# Designing a minibinder against phage shock protein A

The target is bacterial phage shock protein A.

Target sequence: MTLKLKLDKAGKSRVDLLARVKLSHDKLKDLRERKASLEARALEALSKNVNPSLINEVAEEIARLENLITAEEQVLSNLEVSRDGVEKSSYSDSAAYRSV

Starting binder: MSPRARRISRQIRKIARRLKATGGRSVRKTRRWIRETERLLRIVEANVEDQDDRNAINNHKLLLKVLRSAVRKALA

The predicted pose of the binder on its target:
Amino acid sequence: MTLKLKLDKAGKSRVDLLARVKLSHDKLKDLRERKASLEARALEALSKNVNPSLINEVAEEIARLENLITAEEQVLSNLEVSRDGVEKSSYSDSAAYRSV
Amino acid sequence: MSPRARRISRQIRKIARRLKATGGRSVRKTRRWIRETERLLRIVEANVEDQDDRNAINNHKLLLKVLRSAVRKALA
């Protein structure tokens, strides 16, 4: 395998990681916007003394979104570590070690 | 519902109404009320014996998180 082919593989892998980082950022933005919308609904319902059952359902969905956000934040952190490792390795051609 | 759980529920609604009424101008006092309500909830939780009361406590915890988030947005 020529050096050019090794560099092409490393470049393609880096592009894939960058795309996954962007998708993770977009997913977090969507989850956070959905959570903010539900929080506004819960606050309004609380201020009007609405049925506690309905308010609890909204609060439980907020909790589920918080869990999803936390999990996706970990995914993004792991992707960013991997991306940074690939960027360093591109200078030394060491990215090929991981596939061997 | 226990008398202490009813008191916490009233405090949560009072905080929500204050946040709406002030438009966030008195955020520091509202944060203090949230912390005090959370402290009272921990005391109630430490003494809970019944699953229905534990479910109510968990629901109150979620509502207090909503109030904390509303306070953070008012500060932003």
């Amino acid at each position: 395998m020529t050096l050019k082919l090794k560099l092409d593989k490393a470049g393609k892998s880096r592009v894939d990681l960058l795309a996954r980082v962007k998708l993770s950022h977009d997913k977090l933005k969507d989850l956070r916007e959905r959570k903010a919308s539900l929080e506004a609904r819960a606050l309004e319902a609380l201020s009007k003394n609405v049925n506690p059952s309905l308010i609890n359902e909204v609060a439980e969905e907020i909790a589920r979104l918080e869990n999803l956000i936390t999990a996706e934040e970990q995914v993004l952190s792991n992707l960013e570590v991997s991306r940074d490792g690939v960027e360093k390795s591109s200078y030394s051609d060491s990215a090929a070690y991981r596939s061997v | 519902m226990s008398p202490r759980a009813r008191r916490i529920s009233r405090q949560i609604r009072k905080i929500a109404r204050r946040l709406k009424a002030t438009g966030g101008r008195s955020v520091r006092k509202t944060r203090r009320w949230i912390r005090e309500t959370e402290r009272l909830l921990r005391i109630v939780e430490a003494n809970v014996e019944d699953q229905d009361d534990r479910n109510a406590i968990n629901n109150h915890k979620l509502l207090l998180k909503v109030l904390r988030s509303a306070v953070r947005k008012a500060l932003a």

Every structure here, and every gain or loss in binding, is a computed estimate rather than a measurement.

## Round 1: K20E+K65R+V66I

It would seem that K20E+K65R+V66I leaves predicted affinity lower than in the starting design, which remains the incumbent. The variant cannot be placed reliably on the target. Binder Lys20, in helix 1, had a salt bridge to target Glu44, so a potentially repulsive glutamate is a suspect. But the helix 3 changes could also disturb contacts with target Glu66 and Ala42.

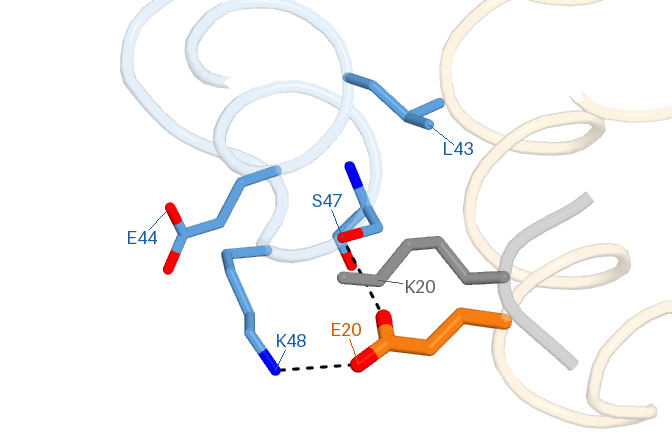
K20E beside target Leu43, Glu44, Ser47 and Lys48, with the old side chain gray, the new one orange and target residues blue. The close-ups each come from a single predicted structure, whose polar contacts are dashed; the text follows the consensus of the predictions, so the two can differ.

## Round 2: R13N+K20S+L63V

Honestly, the R13N+K20S+L63V mutant looks like a step backward in predicted binding, and it yields no trustworthy complex. Three interface side chains shrink together, including binder Arg13, which hydrogen-bonded to target Asn49, and binder Leu63, which lay against target Leu46, Ile55 and Ala59. Their effects cannot be separated.

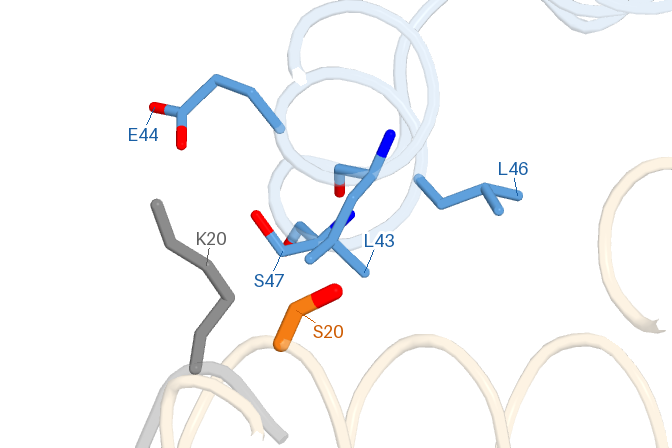
K20S overlaid on the earlier pose, near target Leu43, Glu44, Leu46 and Ser47.

## Round 3: R13F

R13F seems to help predicted binding greatly, and it becomes the incumbent. This helix 1 position gives up its hydrogen bond to target Asn49, and the new ring rests along target Ser47, Lys48 and Asn49. A broad, nonpolar face may suit the end of this target helix better than a flexible charged chain. The binder also resettles, bringing its Leu19 onto target Leu43 while its Ile12 leaves target Leu46.

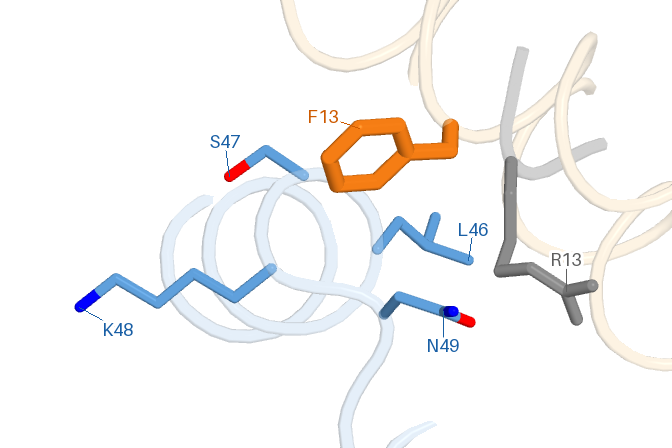
R13F with target Leu46, Ser47, Lys48 and Asn49.

## Round 4: S69L

It would seem that S69L leaves predicted affinity far lower. Binder Ser69, in helix 3, hydrogen-bonds to target Glu39. Leucine cannot, and it puts greasy bulk beside a charge, which may be why no dependable binding arrangement emerges.

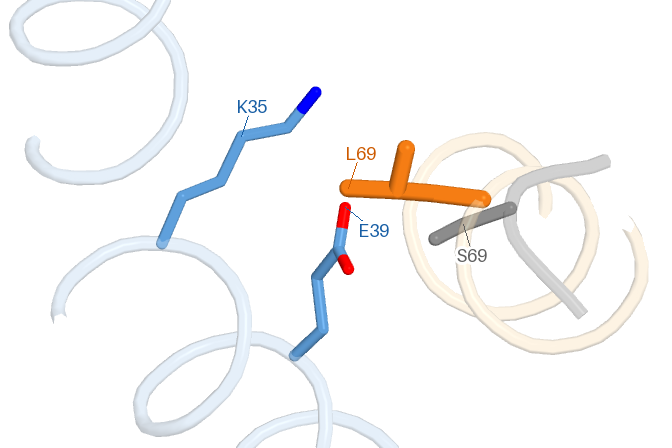
S69L overlaid on the earlier pose, near target Lys35 and Glu39.

## Round 5: L19N

Honestly, the L19N mutant looks like a step backward in the prediction. Binder Leu19 sits against target Leu43, whereas asparagine only grazes it. Losing that hydrophobic pairing plausibly costs more than a new contact between binder Val66 and target Glu39 returns.

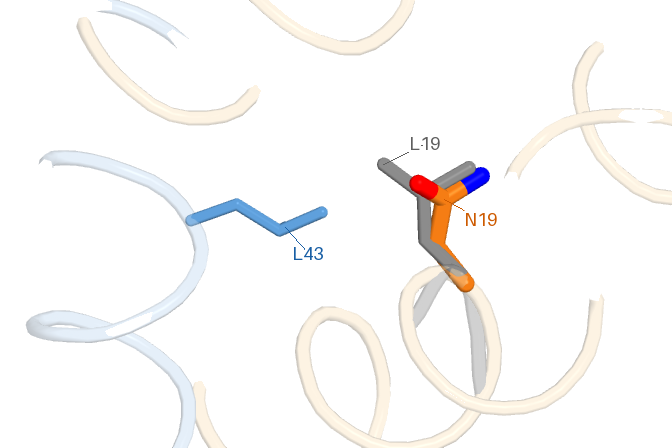
L19N beside target Leu43.

## Round 6: S69D

S69D seems to hurt predicted binding badly. The aspartate gains a salt bridge to target Lys35, but it also presses a negative charge against target Glu39, serine's former hydrogen-bond partner. Repulsion probably outweighs the new attraction.

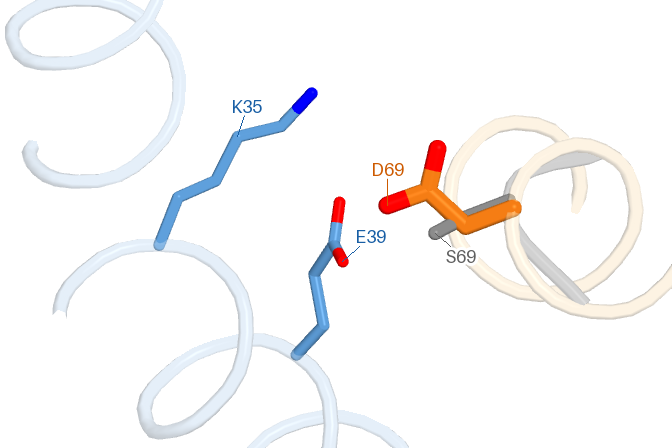
S69D with target Lys35 and Glu39.

## Round 7: I8V+L62T+K65R

It would seem that I8V+L62T+K65R leaves predicted affinity higher, so this trio joins R13F in the new incumbent. Binder position 8 has no lasting target contact either way, and Arg65 keeps lysine's salt bridge to target Glu66. Binder Leu62 touched target Ala42, Leu46 and Ala59, while the smaller threonine meets target Ala59 and Ile62.

The binder reseats itself: its Ile12 regains target Leu46, its Phe13 reaches target Ile55, and its Leu19 leaves target Leu43. The new fit may explain the gain, but no single substitution can take the credit.

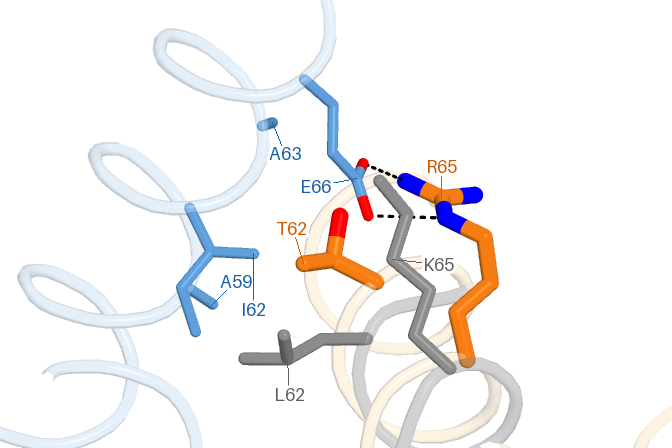
L62T and K65R with target Ala59, Ile62, Ala63 and Glu66, the old binder overlaid on the new pose.

## Round 8: L19G+K20R+K73R

Honestly, the L19G+K20R+K73R mutant looks like a long step backward in predicted binding. The modelled complex is too uncertain to read. Both arginines preserve charge, though their larger tips may fit differently near target Glu44 and Glu39, and glycine could loosen binder helix 1.

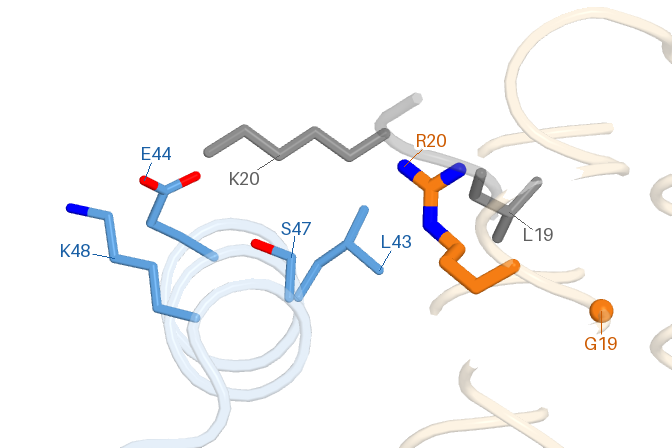
K20R and L19G overlaid on the earlier pose, near target Leu43, Glu44, Ser47 and Lys48.

## Round 9: S69R

S69R seems to hurt predicted binding severely. Binder Ser69 now only brushes target Glu39. Arginine forms a salt bridge there but brings its positive charge near target Lys35, mirroring the aspartate's problem. With leucine, aspartate and arginine all faring poorly, this spot beside opposite charges appears to prefer something small and neutral.

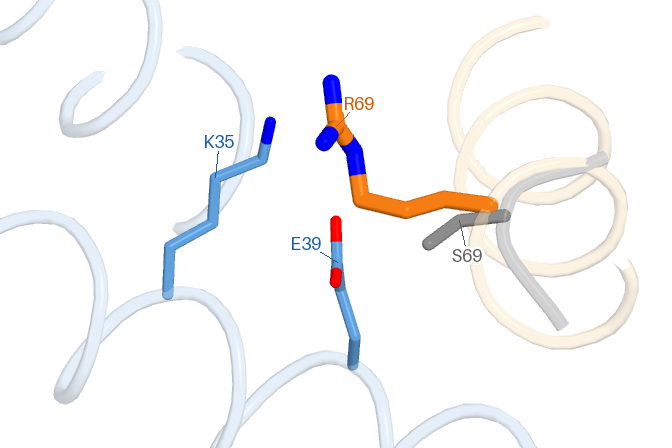
S69R with target Lys35 and Glu39.

## Round 10: F13L+L19K+K20A

It would seem that F13L+L19K+K20A leaves predicted affinity much lower. Binder Phe13 covered target Leu46, Asn49 and Ile55, but leucine merely skims Leu46 and Asn49. Alanine at binder position 20 forfeits the salt bridge to target Glu44. The binder moves, and its Lys19 and Ala20 meet target Leu43, apparently without making up for those losses.

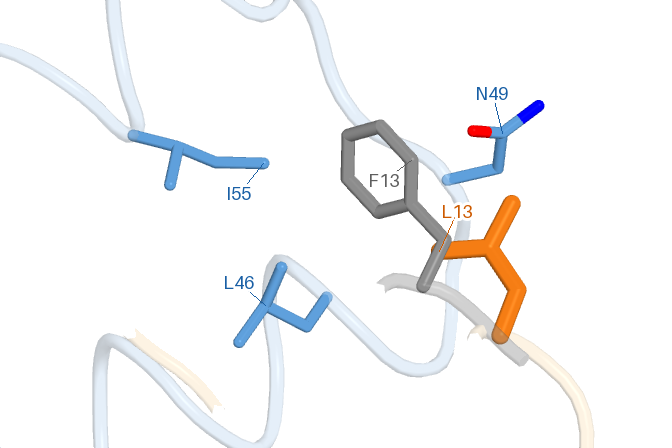
F13L with target Leu46, Asn49 and Ile55.

## Round 11: K73R

Honestly, the K73R mutant looks like a step backward in the prediction. In helix 3, arginine turns a faint contact with target Glu39 into a salt bridge. However, the binder repositions, pulling its Ile12 off target Leu46 and its Phe13 off target Ile55. The bridge and new contacts with target Leu43 seem a poor trade for that hydrophobic fit.

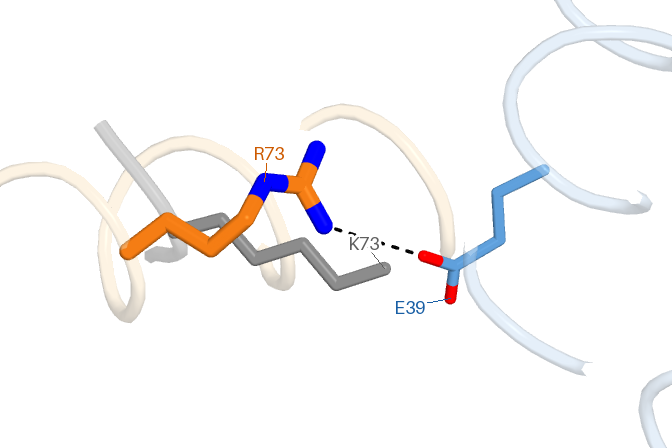
K73R beside target Glu39, the old binder overlaid on the new pose.

## Round 12: F13E+N59T+L67G

F13E+N59T+L67G seems to hurt predicted binding heavily, and no convincing placement is found. Glutamate puts a charge where the binder's ring met target Leu46 and Ile55. Threonine alters the residue facing target Ala59, and glycine may weaken binder helix 3. Any of these could contribute.

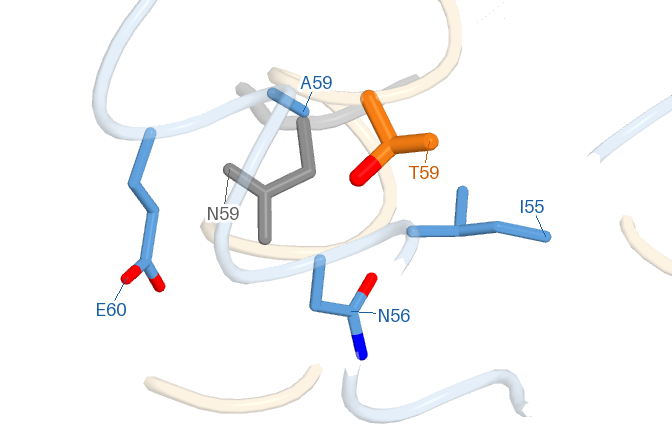
N59T overlaid on the earlier pose, near target Ile55, Asn56, Ala59 and Glu60.

## Round 13: L19Q+L63F+V66A

It would seem that L19Q+L63F+V66A leaves predicted affinity far lower. Binder position 19 stays out of contact, and Ala66 still touches target Glu39. Binder Leu63 lay on target Ile55 and Ala59, whereas phenylalanine meets target Ala42, Ile55 and Val58. Binder Phe13 slides toward target Val50, Asn51 and Pro52, and both it and Ile12 lose target Leu46. The altered helix 3 face may be pushing the binder out of register.

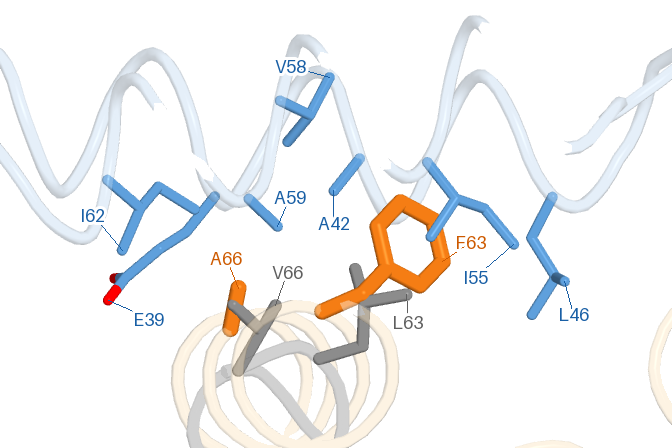
L63F and V66A with target Glu39, Ala42, Leu46, Ile55, Val58, Ala59 and Ile62.

## Round 14: L19D

Honestly, the L19D mutant looks like a major step backward in predicted binding, with no credible complex. Binder Leu19 has no persistent target contact in the incumbent, so contacts do not explain this. Aspartate, like asparagine earlier, is polar and less suited to helices than leucine, so the binder's own fold may suffer.

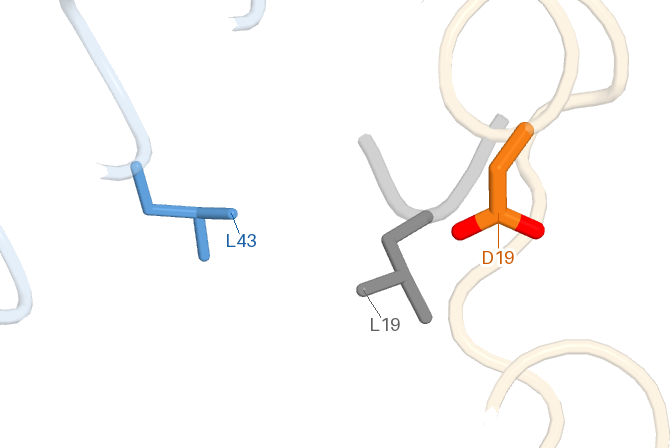
L19D overlaid on the earlier pose, near target Leu43.

## Round 15: A16S+L63I+R65K

A16S+L63I+R65K seems to hurt predicted binding sharply, leaving the binder's placement unresolved. Serine adds a hydroxyl where binder Ala16 met hydrophobic target Leu46, and isoleucine moves the branch point facing target Ile55 and Ala59. Lysine at binder position 65 has bridged to target Glu66 before, but none of the three is tested alone here.

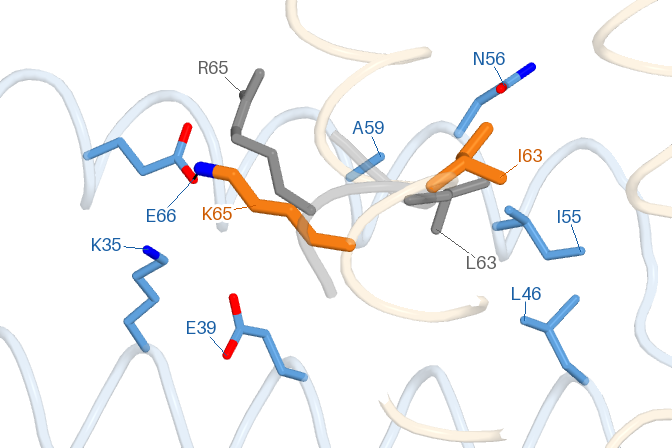
L63I and R65K with target Lys35, Glu39, Leu46, Ile55, Asn56, Ala59 and Glu66.

## Round 16: T62V

It would seem that T62V leaves predicted affinity lower. Valine swaps threonine's hydroxyl for a methyl, keeping target Ala59 but exchanging target Ile62 for Leu46 and Ile55. Those greasy contacts look attractive and do not explain the decline. Because the shapes are so similar, threonine's polarity may matter.

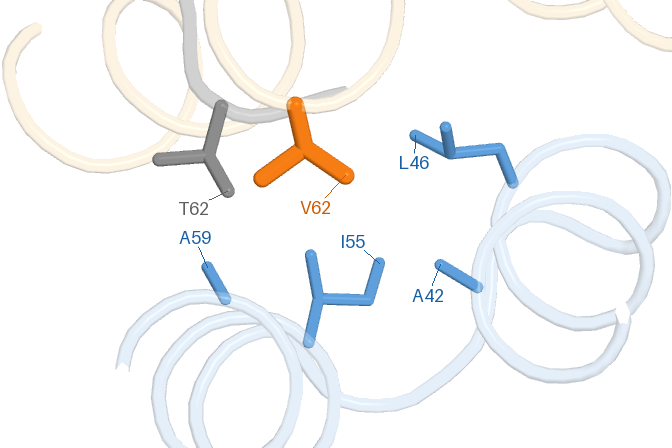
T62V with target Ala42, Leu46, Ile55 and Ala59, the old binder overlaid on the new pose.

## Round 17: L63F

Honestly, the L63F mutant looks like a big step backward in the prediction. On its own, the ring abandons leucine's partners, target Ile55 and Ala59, and touches target Leu46 instead. Binder Ser69 recovers its hydrogen bond to target Glu39, but that is not enough. The site seems to depend on leucine's shape as well as its hydrophobicity.

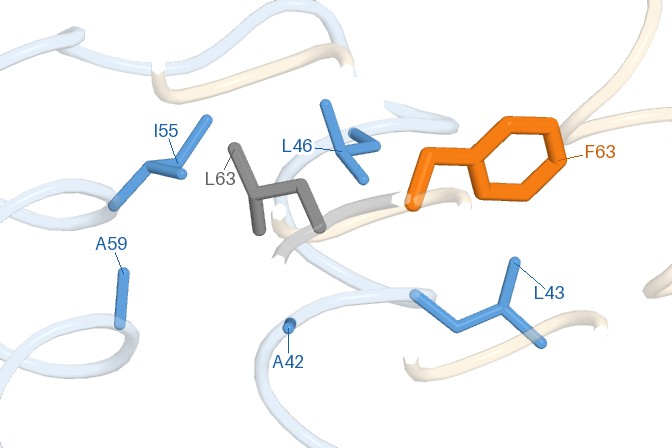
L63F with target Ala42, Leu43, Leu46, Ile55 and Ala59.

## Round 18: A16S+R17Q+L63Y

A16S+R17Q+L63Y seems to hurt predicted binding greatly, and no reliable arrangement emerges. Tyrosine at binder position 63 may share phenylalanine's poor fit near target Ile55 and Ala59. The helix 1 substitutions also change the side chains facing target Leu46 and Ser47, so the blame stays shared.

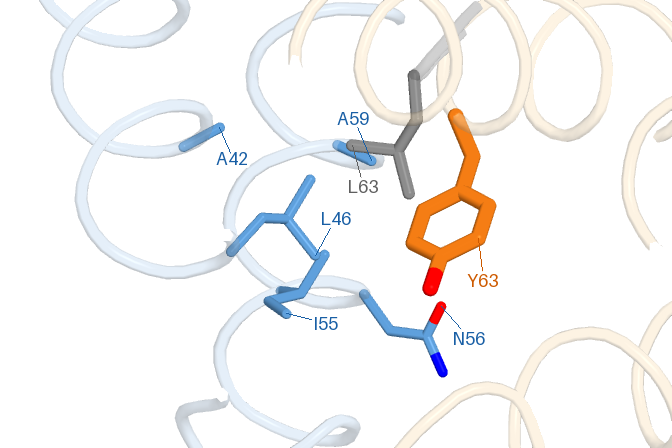
L63Y with target Ala42, Leu46, Ile55, Asn56 and Ala59.

## What the target wants

The best design is the round 7 incumbent, I8V+R13F+L62T+K65R. It is predicted to bind far better than the start, and its interface is modelled with confidence.

Final binder: MSPRARRVSRQIFKIARRLKATGGRSVRKTRRWIRETERLLRIVEANVEDQDDRNAINNHKTLLRVLRSAVRKALA

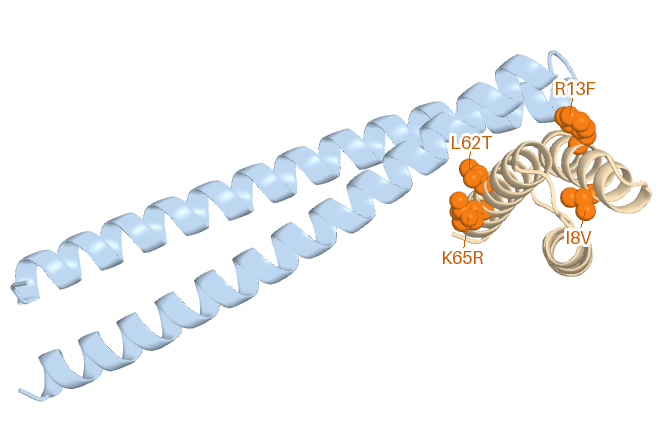
The final complex, with the target pale blue, the binder pale orange and side chains that differ from the start as orange spheres.

The predictions favor a hydrophobic center built around target Leu46, Ile55 and Ala59. From binder helix 1, Ile12 and little Ala16 meet target Leu46, while aromatic Phe13, the clearest single gain, spans target Leu46, Asn49 and Ile55. From helix 3, Leu63 fits against target Ile55 and Ala59, with Asn59 and Thr62 alongside. Threonine is preferred to valine at binder position 62. Binder Val66 and Ala70 extend the surface to target Glu39 and Leu43.

Around that center, the favored design pairs positive side chains with target acids, Lys20 with Glu44 and Arg65 with Glu66, although neither pair was tested in isolation. Binder Arg17 rests on target Ser47.

The predictions argue against phenylalanine at binder position 63, asparagine or aspartate at 19, and bulk or charge in place of Ser69. They also discourage arginine at binder position 73, where an added salt bridge comes at the expense of the hydrophobic fit.